Q: The target is ribosome-binding factor A from Chloroflexota: MDTTVTIEFTSDMEQHLRTLEHELKRIRDVKIDLVEARDHKAPSLFAIEIGKSGERAEKAAQTVAQLLRDFLHTDTAALSHKIISLVTIEGERIDIEPLSVEEIKGIIMAAKEGEY

The starting binder is a nanobody, numbered sequentially along its chain: QVQLVESGGALVQPGGSLRLSCAASGFTVSDKYMRWYRQAPGKEREWVAGMVGKSRVTSYEDSVKGRFTISRDDARNTVYLQMNSLKPEDTAVYYCNVYINRHYWGQGTQVTVSS

Predicted complex (target, then binder):
Amino acid sequence: MDTTVTIEFTSDMEQHLRTLEHELKRIRDVKIDLVEARDHKAPSLFAIEIGKSGERAEKAAQTVAQLLRDFLHTDTAALSHKIISLVTIEGERIDIEPLSVEEIKGIIMAAKEGEY
Amino acid sequence: QVQLVESGGALVQPGGSLRLSCAASGFTVSDKYMRWYRQAPGKEREWVAGMVGKSRVTSYEDSVKGRFTISRDDARNTVYLQMNSLKPEDTAVYYCNVYINRHYWGQGTQVTVSS
Repeated sequence: MDTTVTIEFTSDMEQHLRTLEHELKRIRDVKIDLVEARDHKAPSLFAIEIGKSGERAEKAAQTVAQLLRDFLHTDTAALSHKIISLVTIEGERIDIEPLSVEEIKGIIMAAKEGEY
Repeated sequence: QVQLVESGGALVQPGGSLRLSCAASGFTVSDKYMRWYRQAPGKEREWVAGMVGKSRVTSYEDSVKGRFTISRDDARNTVYLQMNSLKPEDTAVYYCNVYINRHYWGQGTQVTVSS
């Protein structure tokens, strides 16, 4: 897998991991690998690959961004704690909770469209 | 037309401070993920710091945390990198970067930390 970005996910409810994995696996033009699943509130890691380019890559990144933001803000999460960070190959770790969908998409696209 | 112009690179002694500027045109810096990179002789270009658009969330490479600060002046459409406690291993050409429909780079500014 040629990883675009890694999703670092922590939750105090075990069903959140299964739900997030299921939703991520449904996204067109995105490959997902659950690299590390943790219990006891340690982070789980999803490697994401967007192999297409151009408009298809933009749409895939938009879909991932929208899913992650929606997942953080579901009504059932009001009594539980969820943390999602994007981790790039270059070592950036960005908590997405305060970010808009457009900002999340921008980080994903910047990570995918590497200079060289 | 998107342009990035870095300035402020200089020769400084170890322990010194320096502020780099990245003047941007053709887009609004507060709408984008702005990054600083550096490239030392014989090495690959490496990410140093970033600031996310309107939310202003920042991130830093481990070796510069606590020493470097990314900031910006939205009225001047300019991004800064304040570099404190400079070390010889910080010697590099420093580049400003933005992704819009592709990555854009400036020509870079040389920072040399030497006694």

A: Every structure and binding outcome here is a computed prediction, not a measurement.

Q: In the first trial, what happens to predicted binding with valine in place of the binder's Ser55?

A: It gets weaker, so the starting design remains the incumbent. Ser55, in CDR2, hydrogen-bonds to the target's helical Glu103 through both backbone and side chain. The variant has no reliable pose, but valine's branched side chain may be too bulky here.

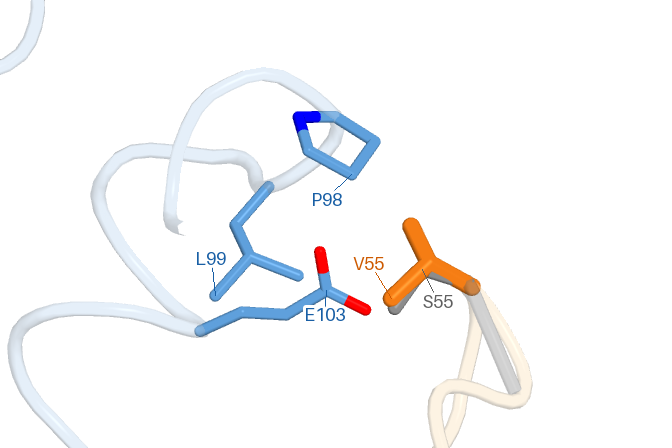
Valine in place of Ser55, overlaid on the earlier pose near target Pro98, Leu99 and Glu103, with the old side chain gray, the new one orange and target residues blue. Here and below, any dashes link polar atoms that lie close in one sampled model; the text counts only contacts that most of the models share.

Q: If we swap in glycine in place of Tyr33, does the modelled binder hold on any differently?

A: Yes, its predicted hold loosens, and the edit is dropped. This CDR1 tyrosine hydrogen-bonds to Glu92 on a target strand and rests against both that residue and the helical Ile107. Glycine offers neither ring nor hydroxyl, which may explain why no convincing complex emerges.

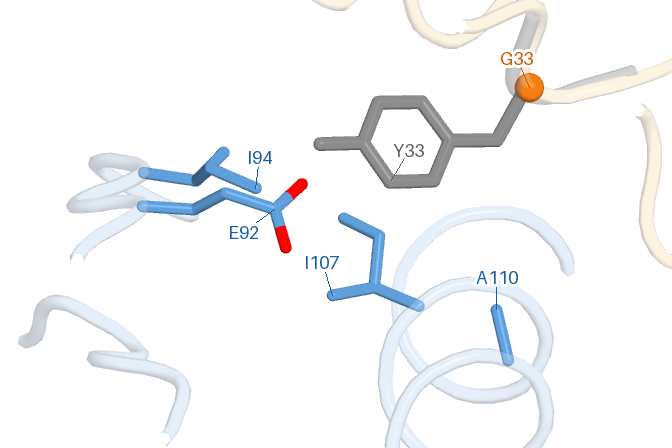
Glycine in place of Tyr33, overlaid on the earlier pose near target Glu92, Ile94, Ile107 and Ala110.

Q: Compare the incumbent with a variant carrying histidine in place of Lys54. Which is predicted to bind more tightly?

A: The variant, which becomes the incumbent. Both residues make the same backbone hydrogen bond from CDR2 to the target's Glu103, so the contacts do not explain the gain.

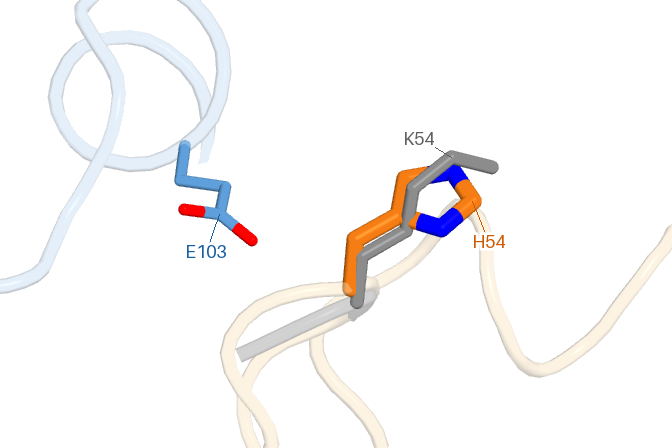
Histidine in place of Lys54, beside target Glu103.

Q: Does glycine in place of Arg35 undermine the incumbent's predicted binding?

A: Yes, severely, and arginine stays. From CDR1 it forms a salt bridge with the target's Glu92. The variant cannot be placed with confidence, and the likely cause is the loss of a positive charge facing an acidic patch.

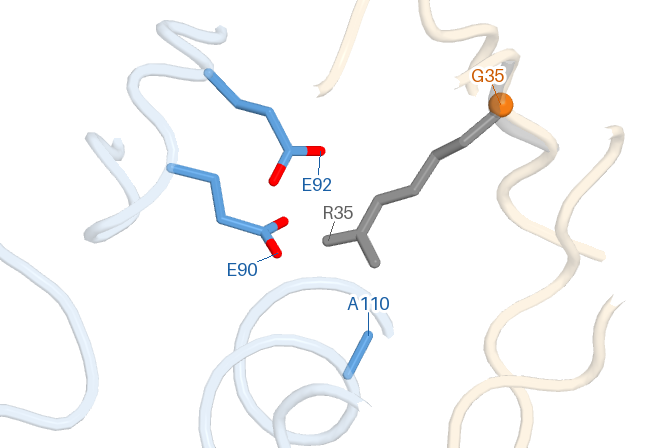
Glycine in place of Arg35, overlaid on the earlier pose near target Glu90, Glu92 and Ala110.

Q: With phenylalanine in place of Tyr99, would predicted binding suffer?

A: Yes, it would, so the incumbent stands. Tyr99, in CDR3, lies against Met109, Ala110 and Glu113 on a target helix. Phenylalanine keeps the ring, yet its pose is uncertain. The hydroxyl seems to matter, though it has no identified partner in this incumbent.

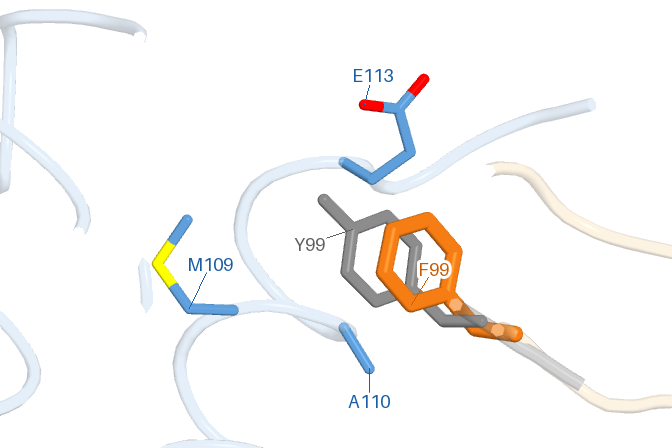
Phenylalanine in place of Tyr99, near target Met109, Ala110 and Glu113.

Q: Does asparagine in place of His103 strengthen or weaken the modelled complex?

A: It weakens it and is set aside. The binder's His103, in CDR3, hydrogen-bonds to the target backbone at Ala110 and Gly114 and nestles against those residues and Glu113. No dependable pose appears with asparagine, which may be too small and polar to cover that surface.

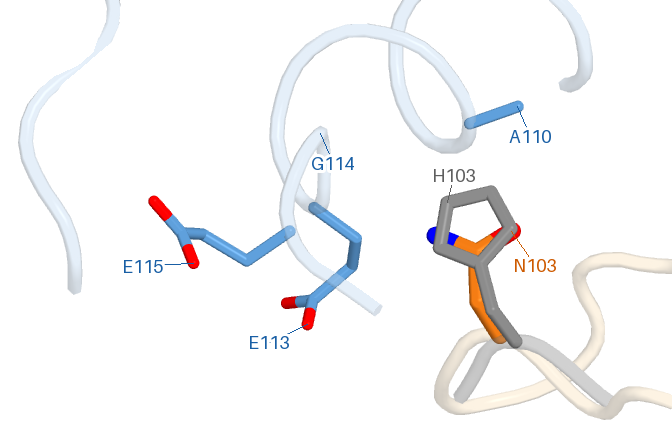
Asparagine in place of His103, near target Ala110, Glu113, Gly114 and Glu115.

Q: What happens to predicted binding with aspartate in place of Tyr33, alanine in place of Ser55 and proline in place of Ser59?

A: It falls sharply, and none of these is kept. In the incumbent, Tyr33 meets the target's Glu92, Ile94 and Ile107, Ser55 bonds to Glu103, and Ser59 in CDR2 grazes Arg93 and Ile94. The variant has no clear pose. Aspartate could repel Glu92 and proline could distort the backbone, but this trial cannot apportion blame.

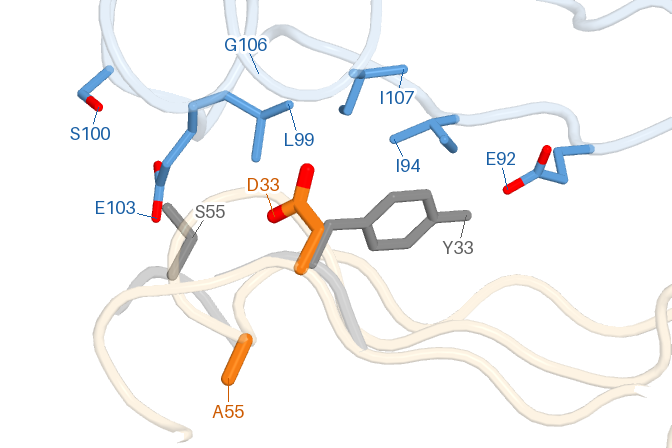
Aspartate in place of Tyr33 and alanine in place of Ser55, overlaid on the earlier pose near target Glu92, Ile94, Glu103 and Ile107.

Q: If we swap in tyrosine in place of His103, does the predicted hold change?

A: Yes, it is much weaker, so histidine remains. Histidine sits close against the target's Ala110, Glu113 and Gly114, while the tyrosine variant finds no trustworthy placement. The larger ring may not fit against this part of the helix.

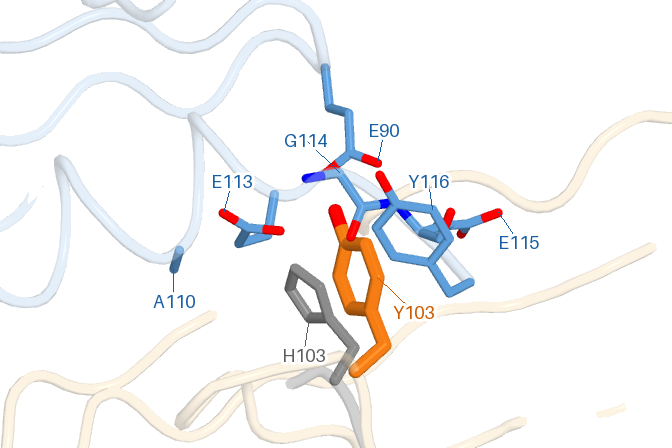
Tyrosine in place of His103, overlaid on the earlier pose near target Ala110, Glu113, Gly114 and Tyr116.

Q: Which is predicted to bind more tightly, the incumbent or a variant with alanine in place of Arg35, aspartate in place of Ser59 and tryptophan in place of Tyr99?

A: The incumbent, by a wide margin, and it stays. The variant, whose pose is unresolved, removes the charge paired with the target's Glu92, adds an acid near Arg93 and Ile94, and enlarges the ring facing Met109 and Ala110. Losing the salt bridge could be enough, judging by glycine at 35, but no edit is isolated.

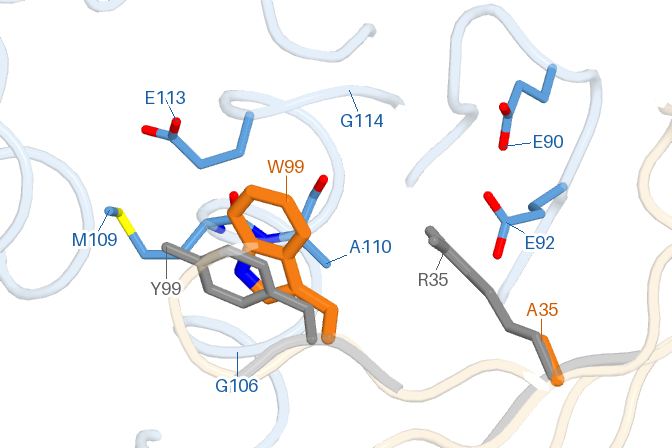
Tryptophan in place of Tyr99 and alanine in place of Arg35, overlaid on the earlier pose near target Glu90, Glu92, Met109, Ala110 and Glu113.

Q: Does proline in place of Tyr99 undermine the modelled interaction?

A: Yes, it does, and tyrosine is retained. Proline has little with which to cover the target's Met109, Ala110 and Glu113, and it constrains the backbone. Either could account for the lack of a credible pose.

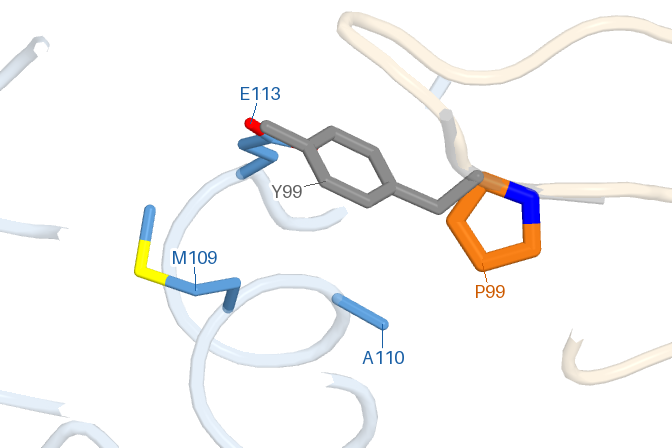
Proline in place of Tyr99, near target Met109, Ala110 and Glu113.

Q: With aspartate in place of Gly53, would predicted binding suffer?

A: Yes, greatly, so glycine stays. This CDR2 residue only brushes the target's Glu103, and the variant's placement is uncertain. Aspartate would bring negative charge toward that glutamate, and the loop may also need glycine's flexibility.

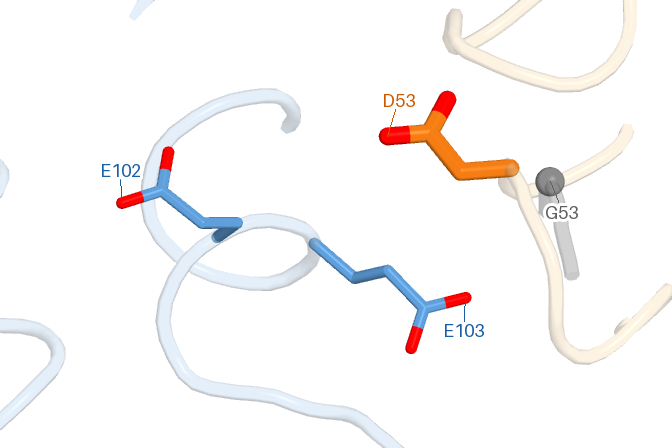
Aspartate in place of Gly53, near target Glu102 and Glu103.

Q: Take alanine in place of Lys32, lysine in place of His54 and asparagine in place of His103. Do they strengthen or weaken the modelled complex?

A: They weaken it greatly, and all are discarded. Lys32, in CDR1, has no consistent target contact, whereas both histidines hydrogen-bond to the target. No reliable pose results. Lysine at 54 and asparagine at 103 each fare worse than histidine in single comparisons, so their costs may add; the alanine's share is unknown.

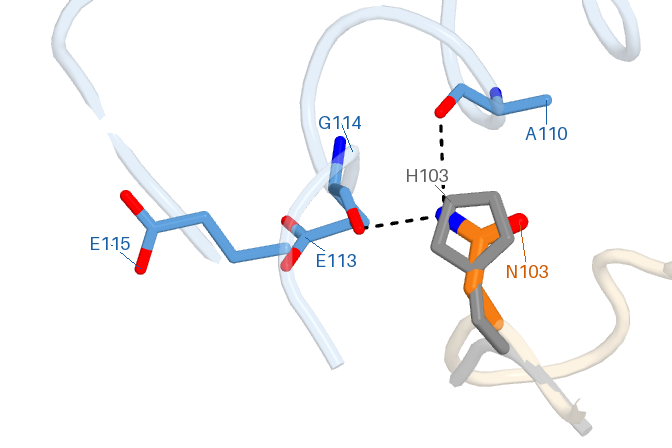
Asparagine in place of His103, near target Ala110, Glu113, Gly114 and Glu115.

Q: What happens to predicted binding with lysine in place of Arg35, lysine in place of Arg102 and isoleucine in place of His103?

A: It improves, and all three enter the incumbent. Lys35 forms salt bridges with the target's Glu90 and Glu92, where arginine reaches only Glu92. Ile103 gives up histidine's hydrogen bonds and its contact with Ala110 but still leans on Glu113 and Gly114. Position 102, in CDR3, makes no lasting contact either way.

Elsewhere, the binder's Tyr99 gains a hydrogen bond to target Glu58, while its Val57 loses contact with target Pro98. The broader charge pairing plausibly helps, but no single edit can take the credit.

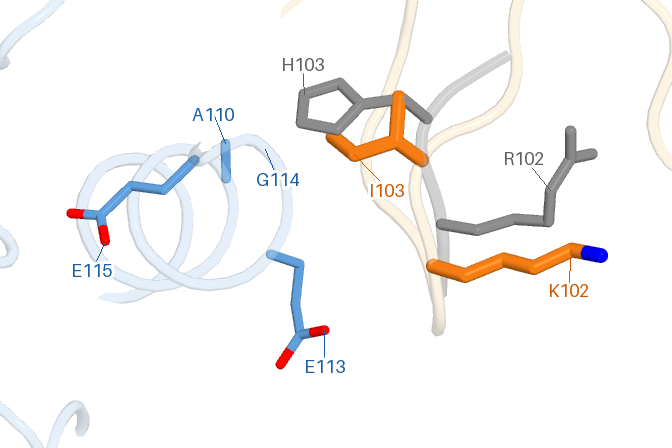
Isoleucine in place of His103 and lysine in place of Arg102, near target Ala110, Glu113, Gly114 and Glu115.

Q: If we swap in asparagine in place of Asp31, lysine in place of His54 and asparagine in place of Ile103, does the predicted hold change?

A: Yes, it drops steeply, leaving the incumbent as it is. Asp31, in CDR1, has no regular target partner; His54 bonds to the target's Glu103, and Ile103 covers Glu113 and Gly114. The variant has no convincing pose. Lysine at 54 and asparagine at 103 are again the suspects, though their effects cannot be separated from the edit at 31.

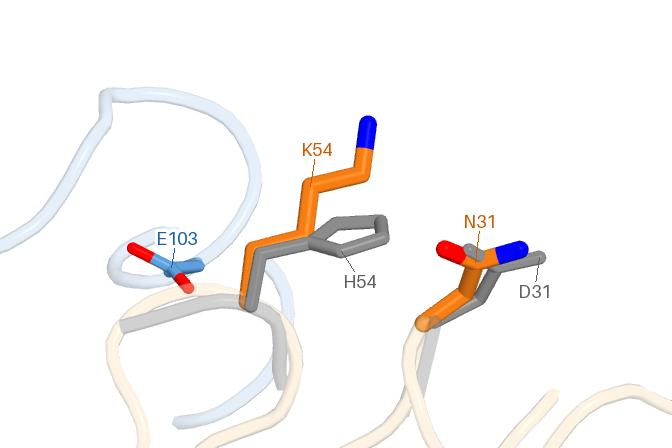
Lysine in place of His54 and asparagine in place of Asp31, overlaid on the earlier pose with target Glu103.

Q: Compare the incumbent with a variant carrying phenylalanine in place of Tyr33. Which is predicted to bind more tightly?

A: The incumbent, by far, so tyrosine stays. Phenylalanine still rests on the target's Glu92, Ile94 and Ile107 but cannot hydrogen-bond to Glu92. The binder's Lys35 gains packing against that glutamate and its framework Trp47 gains a hydrogen bond to it, apparently without compensating. This points to the hydroxyl as an important part of the interface.

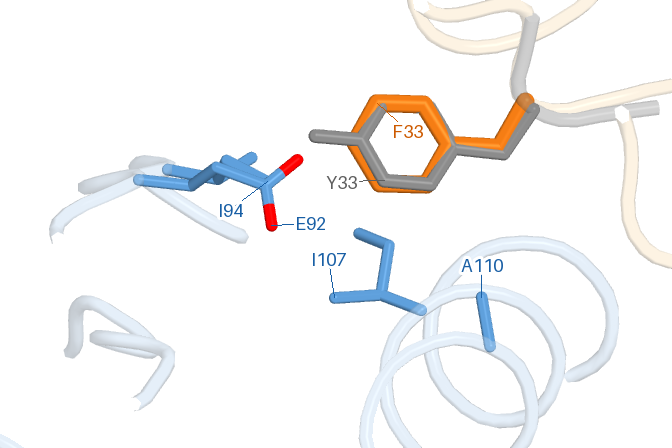
Phenylalanine in place of Tyr33, near target Glu92, Ile94, Ile107 and Ala110.

Q: Does alanine in place of Val52 undermine the incumbent's predicted binding?

A: Yes, heavily, and valine is kept. It tucks from CDR2 against the target's Leu99, Glu103 and Ile107. The alanine variant lacks a dependable pose, probably because a lone methyl group leaves this largely hydrophobic spot underfilled.

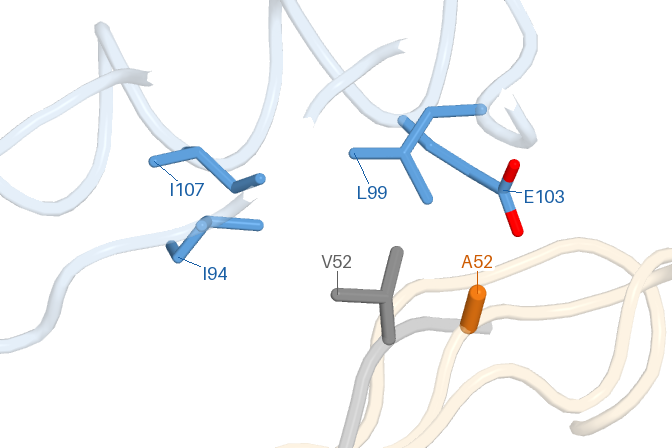
Alanine in place of Val52, near target Ile94, Leu99, Glu103 and Ile107.

Q: With leucine in place of Ser59, would predicted binding suffer?

A: Yes, markedly, so serine remains. It only skims the target's Arg93 and Ile94, and the variant cannot be placed reliably. So light a contact explains little, though there may be no room for leucine beside the target strand.

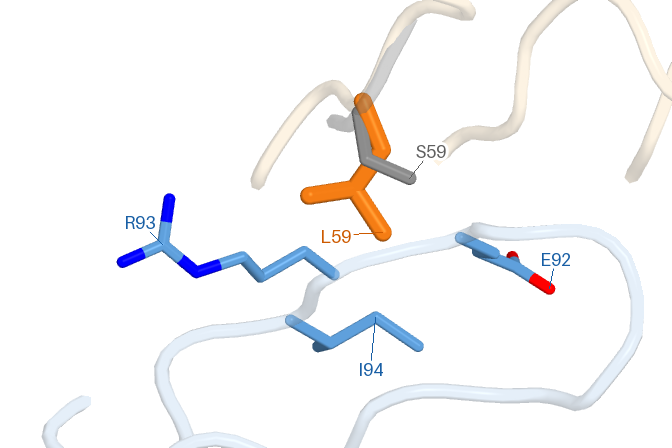
Leucine in place of Ser59, near target Glu92, Arg93 and Ile94.

Q: Does alanine in place of Ser55, by itself, strengthen or weaken the modelled complex?

A: It strengthens it, giving a new incumbent. Serine's hydrogen bonds to the target's Glu103 disappear, and alanine settles against Pro98 in a target loop. The binder's Val57 regains Pro98 and its Trp47 picks up Glu90, while its Val52 leaves Glu103. Those hydrogen bonds appear dispensable, and a small nonpolar side chain may allow a closer fit than branched valine does. The earlier combination containing this alanine probably suffers from its other edits.

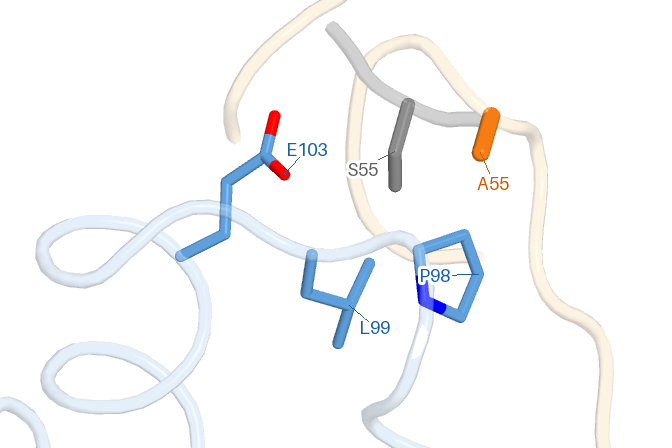
Alanine in place of Ser55, near target Pro98, Leu99 and Glu103.

Q: What happens to predicted binding with arginine in place of Ile103?

A: It gets much weaker, and isoleucine stays. Isoleucine lies against the target's Glu113, whereas arginine touches Gly114 instead and forms no salt bridge despite the nearby acids. The binder's Tyr99 also loses its hydrogen bond to target Glu58, suggesting that the long side chain disturbs how CDR3 sits.

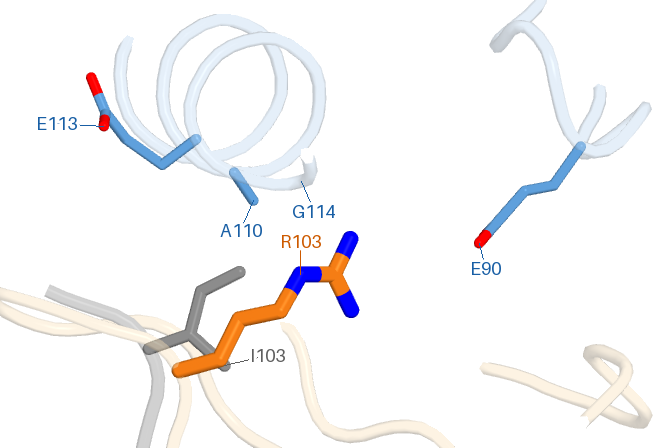
Arginine in place of Ile103, near target Glu90, Ala110, Glu113 and Gly114.

Q: Which design is best overall?

A: The one carrying Lys35, His54, Ala55, Lys102 and Ile103. It is predicted to bind far better than the start, with a confidently modelled interface.

Its sequence is: QVQLVESGGALVQPGGSLRLSCAASGFTVSDKYMKWYRQAPGKEREWVAGMVGHARVTSYEDSVKGRFTISRDDARNTVYLQMNSLKPEDTAVYYCNVYINKIYWGQGTQVTVSS

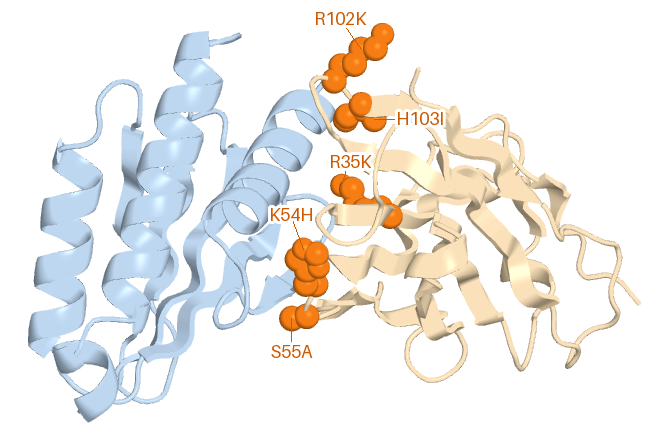
The final complex, with the target pale blue, the binder pale orange and side chains that differ from the start as orange spheres.

Q: What does this target want from a binder?

A: The predictions favor charged and polar partners for the target's Glu90 and Glu92. The binder's Lys35 pairs with both, Tyr33 offers its hydroxyl to Glu92 and its ring to Ile94 and Ile107, and framework Tyr37 hydrogen-bonds to Glu90, with Trp47 packed alongside.

In CDR2 they favor compact nonpolar side chains, with Val52, Ala55 and Val57 covering the target's Pro98, Leu99 and Ile107. Histidine is preferred to lysine at 54, glycine is best kept at 53, and the small Ser59 hydrogen-bonds to the target's Arg93 backbone in the final model. In CDR3 they favor Tyr99, which lies along the target's Met109, Ala110 and Glu113 and bonds to Glu58, and a medium-sized residue at 103, either histidine or the isoleucine that arrives with other edits.

They disfavor removing the binder's positive charge at 35 or the hydroxyl at 33 or 99, shrinking Val52, and placing aspartate at 53, valine at 55, leucine at 59, or asparagine, tyrosine or arginine at 103. Even on this acidic surface, added positive charge does not guarantee better predicted binding.